# Minibinder design against a Rubrobacter PTS subunit IIB

The target was the PTS system mannose/fructose/N-acetylgalactosamine-transporter subunit IIB from Rubrobacter.

Target sequence: MPVRHVRIDERLIHGQVTVRWTREVGADLILVANDEVAADEMQKMLLPLSAPSGVKTEIVTVEEAAESLKSGEASRRRTFLIVKRPADVIRLLDSGVQIEEINVGNMSHREGSKQVKRSVSVTPEDVEAFRELDRRGVRMTARMMPEEGFKSFMEYLPGVAG

Starting binder: MIRQEAYDEEKGITLKLVYDPRDLDKALVAVHKDGKPWTSGEVEPLRRGWVRVTVLPALDPDEVLAVYEVPVLLPSDLQ

Predicted structure:
Amino acid sequence: MPVRHVRIDERLIHGQVTVRWTREVGADLILVANDEVAADEMQKMLLPLSAPSGVKTEIVTVEEAAESLKSGEASRRRTFLIVKRPADVIRLLDSGVQIEEINVGNMSHREGSKQVKRSVSVTPEDVEAFRELDRRGVRMTARMMPEEGFKSFMEYLPGVAG
Amino acid sequence: MIRQEAYDEEKGITLKLVYDPRDLDKALVAVHKDGKPWTSGEVEPLRRGWVRVTVLPALDPDEVLAVYEVPVLLPSDLQ
Repeated sequence: MPVRHVRIDERLIHGQVTVRWTREVGADLILVANDEVAADEMQKMLLPLSAPSGVKTEIVTVEEAAESLKSGEASRRRTFLIVKRPADVIRLLDSGVQIEEINVGNMSHREGSKQVKRSVSVTPEDVEAFRELDRRGVRMTARMMPEEGFKSFMEYLPGVAG
Repeated sequence: MIRQEAYDEEKGITLKLVYDPRDLDKALVAVHKDGKPWTSGEVEPLRRGWVRVTVLPALDPDEVLAVYEVPVLLPSDLQ
């Protein structure tokens, strides 16, 4: 069963944004894939508190997420996949997970980042990863909420217009 | 590891804190409004026995919706 939605959201599971997307895509599993978060027992305790009731929440490494999506529980569920960085998506693709589209939702300001859209700031490393995803044919939207249009995320990246 | 709630009854906000009194730099908060998941926030140490909780909007994390000062347990409270 293909994944219902793939979202880059550095806030991961954060209340109404997550609730709205979960309902929009009809998910019964929220799968957070990130190695640092998977090793953080406090975040693993906190994040489910921000998720909608009645939806299973799992927080795992990128490798564990890939295994689950290919042949495990996530392959048998209506999965909403959340990652922190575009590099996490590249790792999933390299592990054989089929991803045709991602949504760039939220990327917080960090040292060395530049804001390219409201609530989306990217580092040079993020830009390289997004360009790699584009070269692989991954379609990229930039929608904080489901009501936003389907303008390509690549239109927001620095240096695209020169 | 401590789970603690704080309330703003006027705004219907519940702060659900998770922290270790020995390492408040890692403290976290989930924010509910009217009994439902609403948004996230940031927690930072303020002074001995206190943290500052900053509530961020669900749609725009660059804004601040509210700021609270919340008492927390000290390591000595965990004997």

All structures and binding effects here came from computation, not measurement.

Trial 1. T39->Q changed a residue in the binder's fourth strand that hydrogen-bonded to target R11. The variant brought no predicted gain or loss, and the starting design remained the baseline. Q39 only grazed target G15 and Q16, but new backbone bonds from binder A58 to target R11 and H14 may have offset the lost contacts.

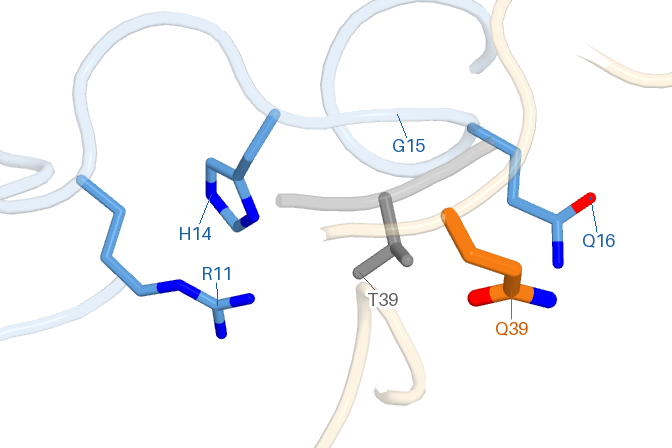
T39->Q near target R11, H14, G15 and Q16, with the old side chain gray, the new one orange and target residues blue. Dashes in these pictures mark polar contacts in a single prediction; the description keeps to bonds found in a majority of the models.

Trial 2. L28->I/D60->T changed a third-strand leucine packed against target M42, Q43 and L46, and a loop aspartate that brushed target R118 and S119. Introducing them gave a steep decline in predicted binding. No reliable complex emerged. Isoleucine branches nearer the backbone and may have fitted poorly, but either change could have been responsible.

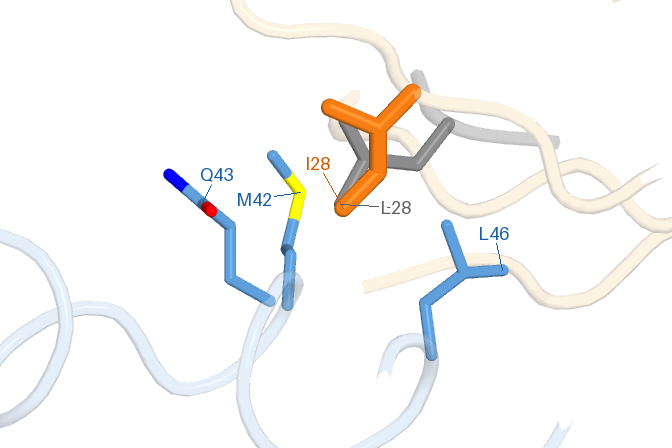
L28->I with target M42, Q43 and L46.

Trial 3. L28->H/P37->V replaced the same leucine and a fourth-strand proline that rested on target S50 and bonded through its backbone to target Q16. With these changes, the binder was expected to bind far less tightly. Its placement was uncertain. A polar histidine against a greasy helix and the loss of proline's rigidity were both plausible causes.

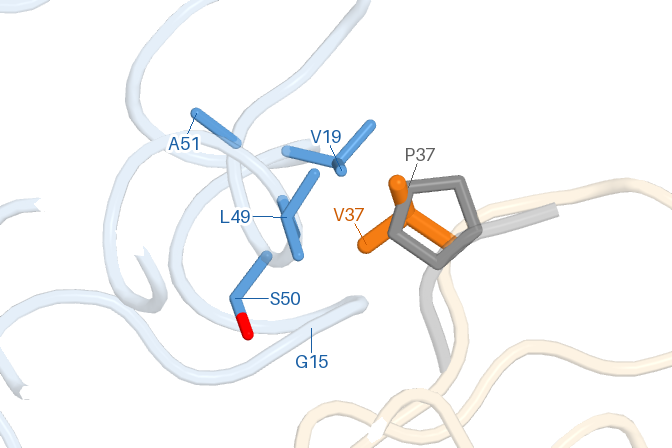
P37->V with target G15, V19, L49, S50 and A51.

Trial 4. A27->L enlarged a loop residue that just reached target M42. It was a predicted setback. The leucine made no closer contact, and binder P61 lost its packing on target R11, so the extra bulk apparently bought nothing.

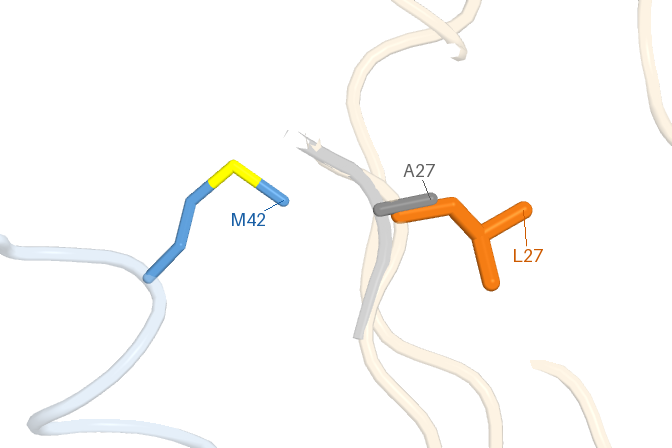
A27->L beside target M42.

Trial 5. K36->E reversed a fourth-strand charge that had no lasting target contact. After this change, the modelled binder held the target more tightly, and it became the baseline. E36 only skimmed target Q16. Binder P37 gained packing on target V19 and binder A58 a backbone bond to target R11, while binder T39 and P61 lost contacts. Negative charge may have suited this arginine-bearing surface, though the contacts gave no clear explanation.

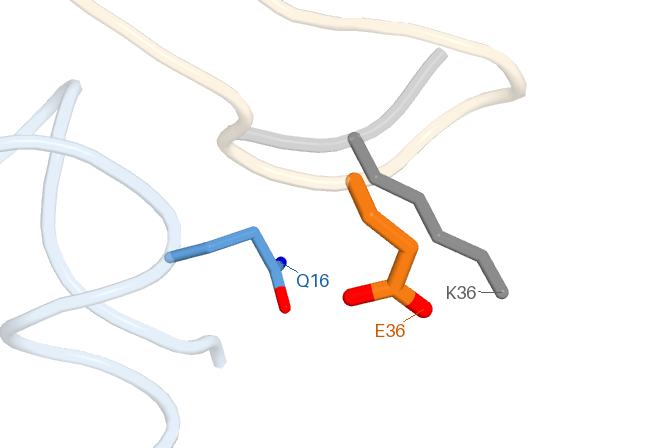
K36->E beside target Q16.

Trial 6. L59->K put a charge at a loop position lying against target M144 and M145. The variant showed no real gain or loss in predicted binding and was not kept. Lysine still packed on M145, presumably through its hydrocarbon stem, and binder D60 gained contacts with target R118 and S119.

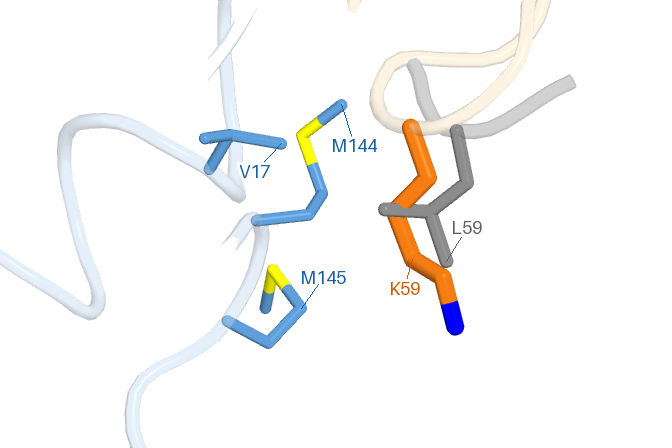
L59->K with target V17, M144 and M145.

Trial 7. L28->F/H32->Y altered the leucine on target M42, Q43 and L46, and a third-strand histidine bonded to the backbone of target L49. Introducing both caused a large drop in predicted binding. No trustworthy arrangement was found. The larger rings may have crowded the target helix, but their effects could not be separated.

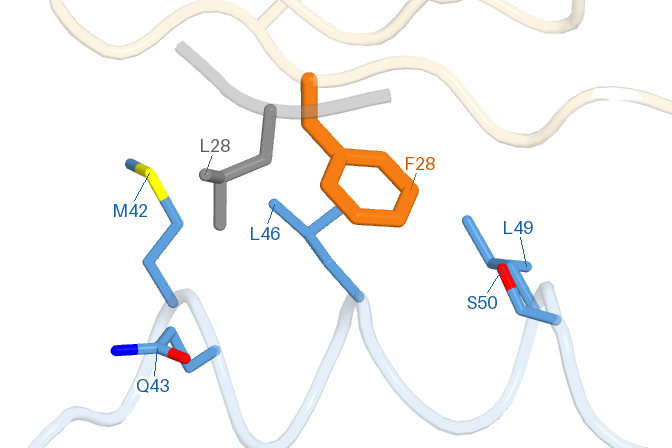
L28->F with target M42, Q43, L46, L49 and S50.

Trial 8. W38->T shrank a fourth-strand residue whose backbone paired with that of target Q16. With threonine, the binder was expected to bind much less tightly. The pairing moved to target G15, and binder A58 lost its bond to target R11, although binder E36 gained a salt bridge to target R23. The large ring may have helped hold the strand in position.

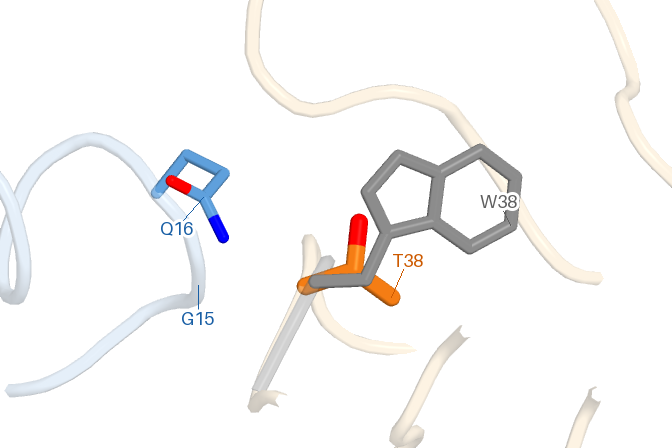
W38->T with target G15 and Q16.

Trial 9. K16->E/A30->G changed a second-strand lysine lightly touching target L46 and L49, and a third-strand alanine packed on L49. The pair was likely a major setback. E16 remained peripheral, G30 only grazed target L46 and S50, and binder R3 shifted from target M45 to L49. Glycine may have left a gap and loosened the strand, though the charge reversal could also have mattered.

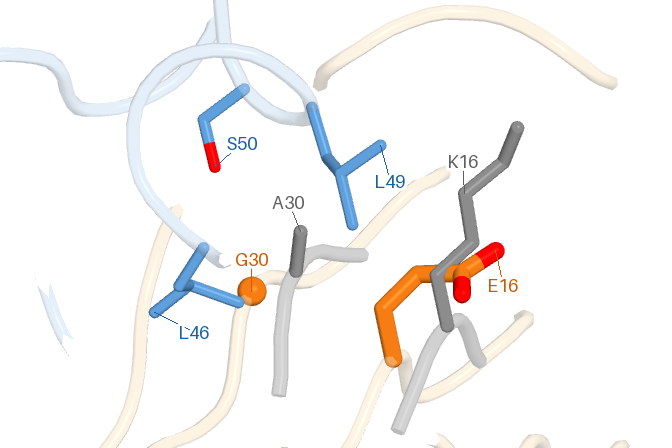
A30->G and K16->E with target L46, L49 and S50.

Trial 10. W38->F/P57->W changed the tryptophan backbone-paired with target Q16 and a loop proline in faint contact with target R11. Afterwards, the binder was predicted to grip more tightly than the baseline, and both changes were carried forward. F38 kept the pairing and added packing on Q16, while W57 made a backbone bond to R11 and lay against target R118. Aromatic rings stack well on arginine, but neither change could be credited alone.

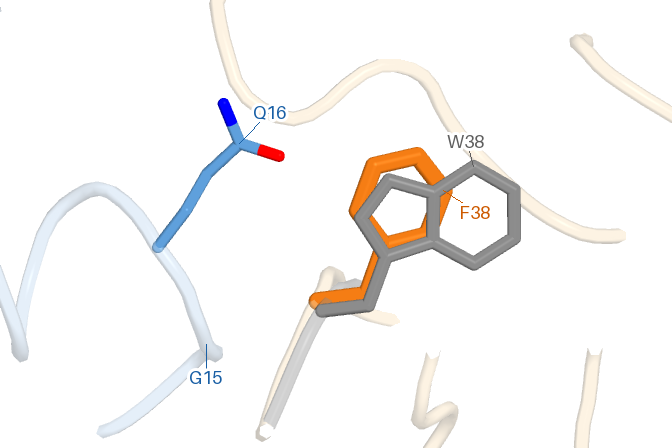
W38->F with target G15 and Q16.

Trial 11. T39->S removed a methyl group from a residue now loosely touching target R11, H14, G15 and Q16. The variant was dropped, with much weaker predicted binding. Serine grazed only G15 and Q16. Binder W57 lost its bond to R11, and binder D60 and E63 lost their contacts with target R118. Since glutamine had been tolerated on an earlier baseline, serine may have been too small to support the nearby loop.

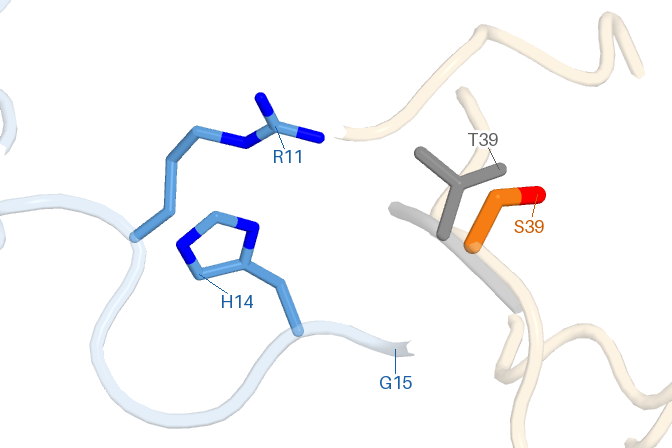
T39->S with target R11, H14 and G15.

Trial 12. L28->Y/H32->N again changed the leucine against target M42, Q43 and L46 and the histidine bonded to target L49. Introducing these sharply reduced predicted binding. The binder's position could not be modelled with confidence. Tyrosine may have been too bulky, or asparagine too short to preserve the bond.

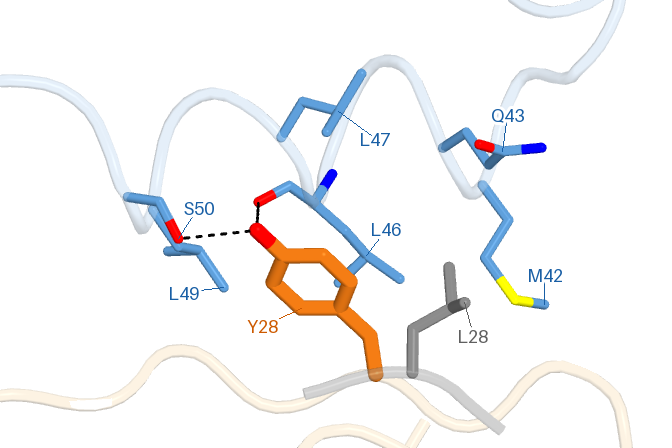
L28->Y with target M42, Q43, L46, L47, L49 and S50.

Trial 13. A58->D added a charge at a loop alanine that packed on target Q16 and bonded through its backbone to target R11. With aspartate, the binder was expected to bind more tightly, and this became the baseline. D58 kept the backbone bond and added a salt bridge to R11, hydrogen bonds to target H14 and the backbones of Q16 and V17, and packing on H14, G15 and V17. A carboxylate suits a loop offering positive charge and backbone NH groups, which probably outweighed the bonds lost by binder W57 and E63.

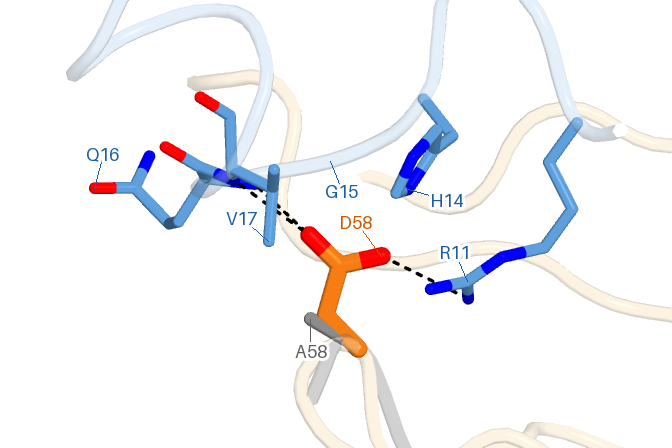
A58->D with target R11, H14, G15, Q16 and V17.

Trial 14. L59->I changed the loop leucine, which now packed on target M145 and made a backbone bond to target S119. It was likely a wash, and the baseline stood. Isoleucine lost that bond but covered target M144 as well as M145, perhaps an even trade.

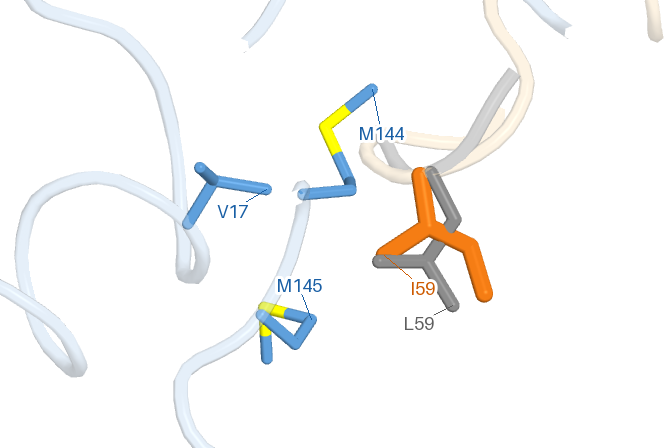
L59->I with target V17, M144 and M145.

Trial 15. L59->Y placed a ring at the same position by target M145 and S119. After this change, the modelled binder held on about as tightly as the baseline, which was retained. Tyrosine packed on target V17 and M145 without the S119 bond. Together with lysine and isoleucine, it suggested a site that accepted varied shapes.

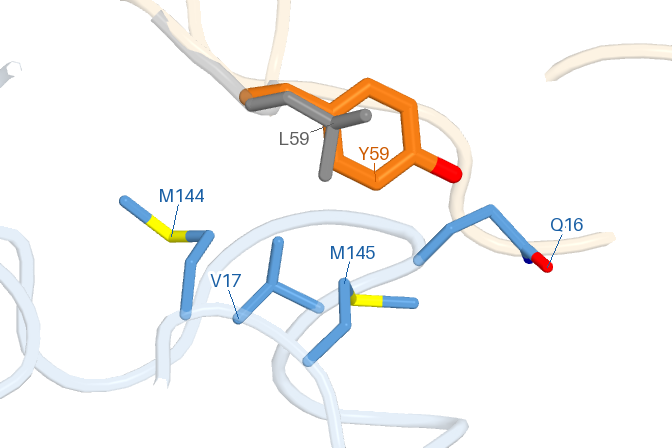
L59->Y with target Q16, V17, M144 and M145.

Trial 16. V29->I lengthened a third-strand residue at the fringe of target L46. The variant offered no predicted gain or loss and was not adopted. Isoleucine touched L46 just as lightly, so the added carbon probably contributed little.

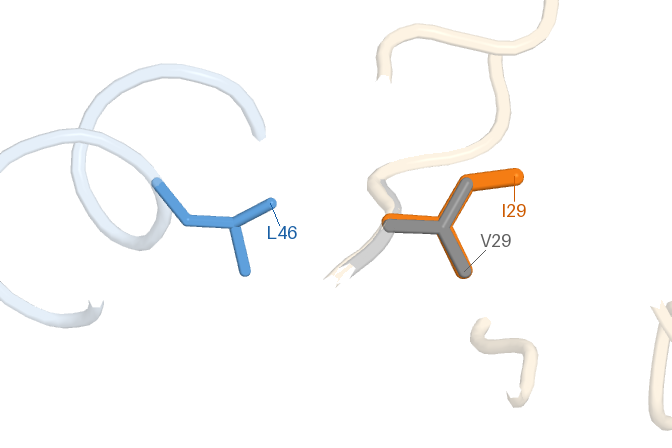
V29->I beside target L46.

The best design came from trial 13 and carried K36->E/W38->F/P57->W/A58->D. It was predicted to bind far better than the start, with a confidently modelled interface.

Final binder: MIRQEAYDEEKGITLKLVYDPRDLDKALVAVHKDGEPFTSGEVEPLRRGWVRVTVLWDLDPDEVLAVYEVPVLLPSDLQ

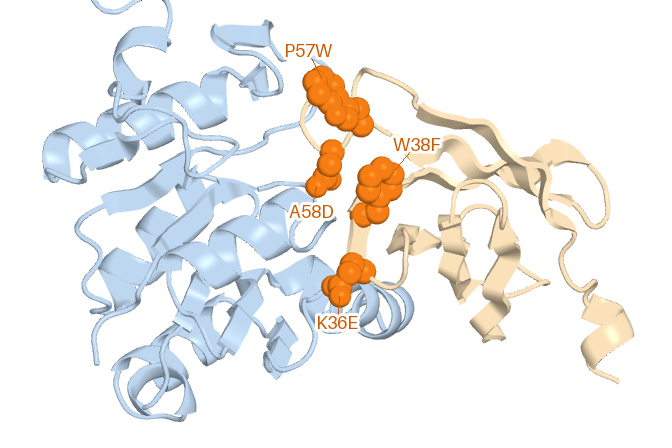
The final complex, with the target pale blue, the binder pale orange and the side chains that differ from the start as orange spheres.

The predictions favored a binder that combined hydrophobic packing on the target's M42–S50 helix with polar contacts to its R11–V17 stretch. On the helix, binder M1, V18, L28 and A30 supplied nonpolar surface, R3 lay on target M45, and H32 bonded to the backbone of target L49. Every variant replacing binder L28, A30, H32 or P37 fared much worse, although each carried a second change.

At the polar stretch, the predictions favored aspartate at binder position 58, with S40 also bonding to target R11. They favored an aromatic residue at binder 38, whose backbone paired with target Q16, and glutamate over lysine at 36. Tryptophan at 57 helped, if at all, in a trial shared with F38. Binder position 59 accepted several side chains that could reach target M145. The single changes to avoid were threonine at 38, serine at 39 and leucine at 27.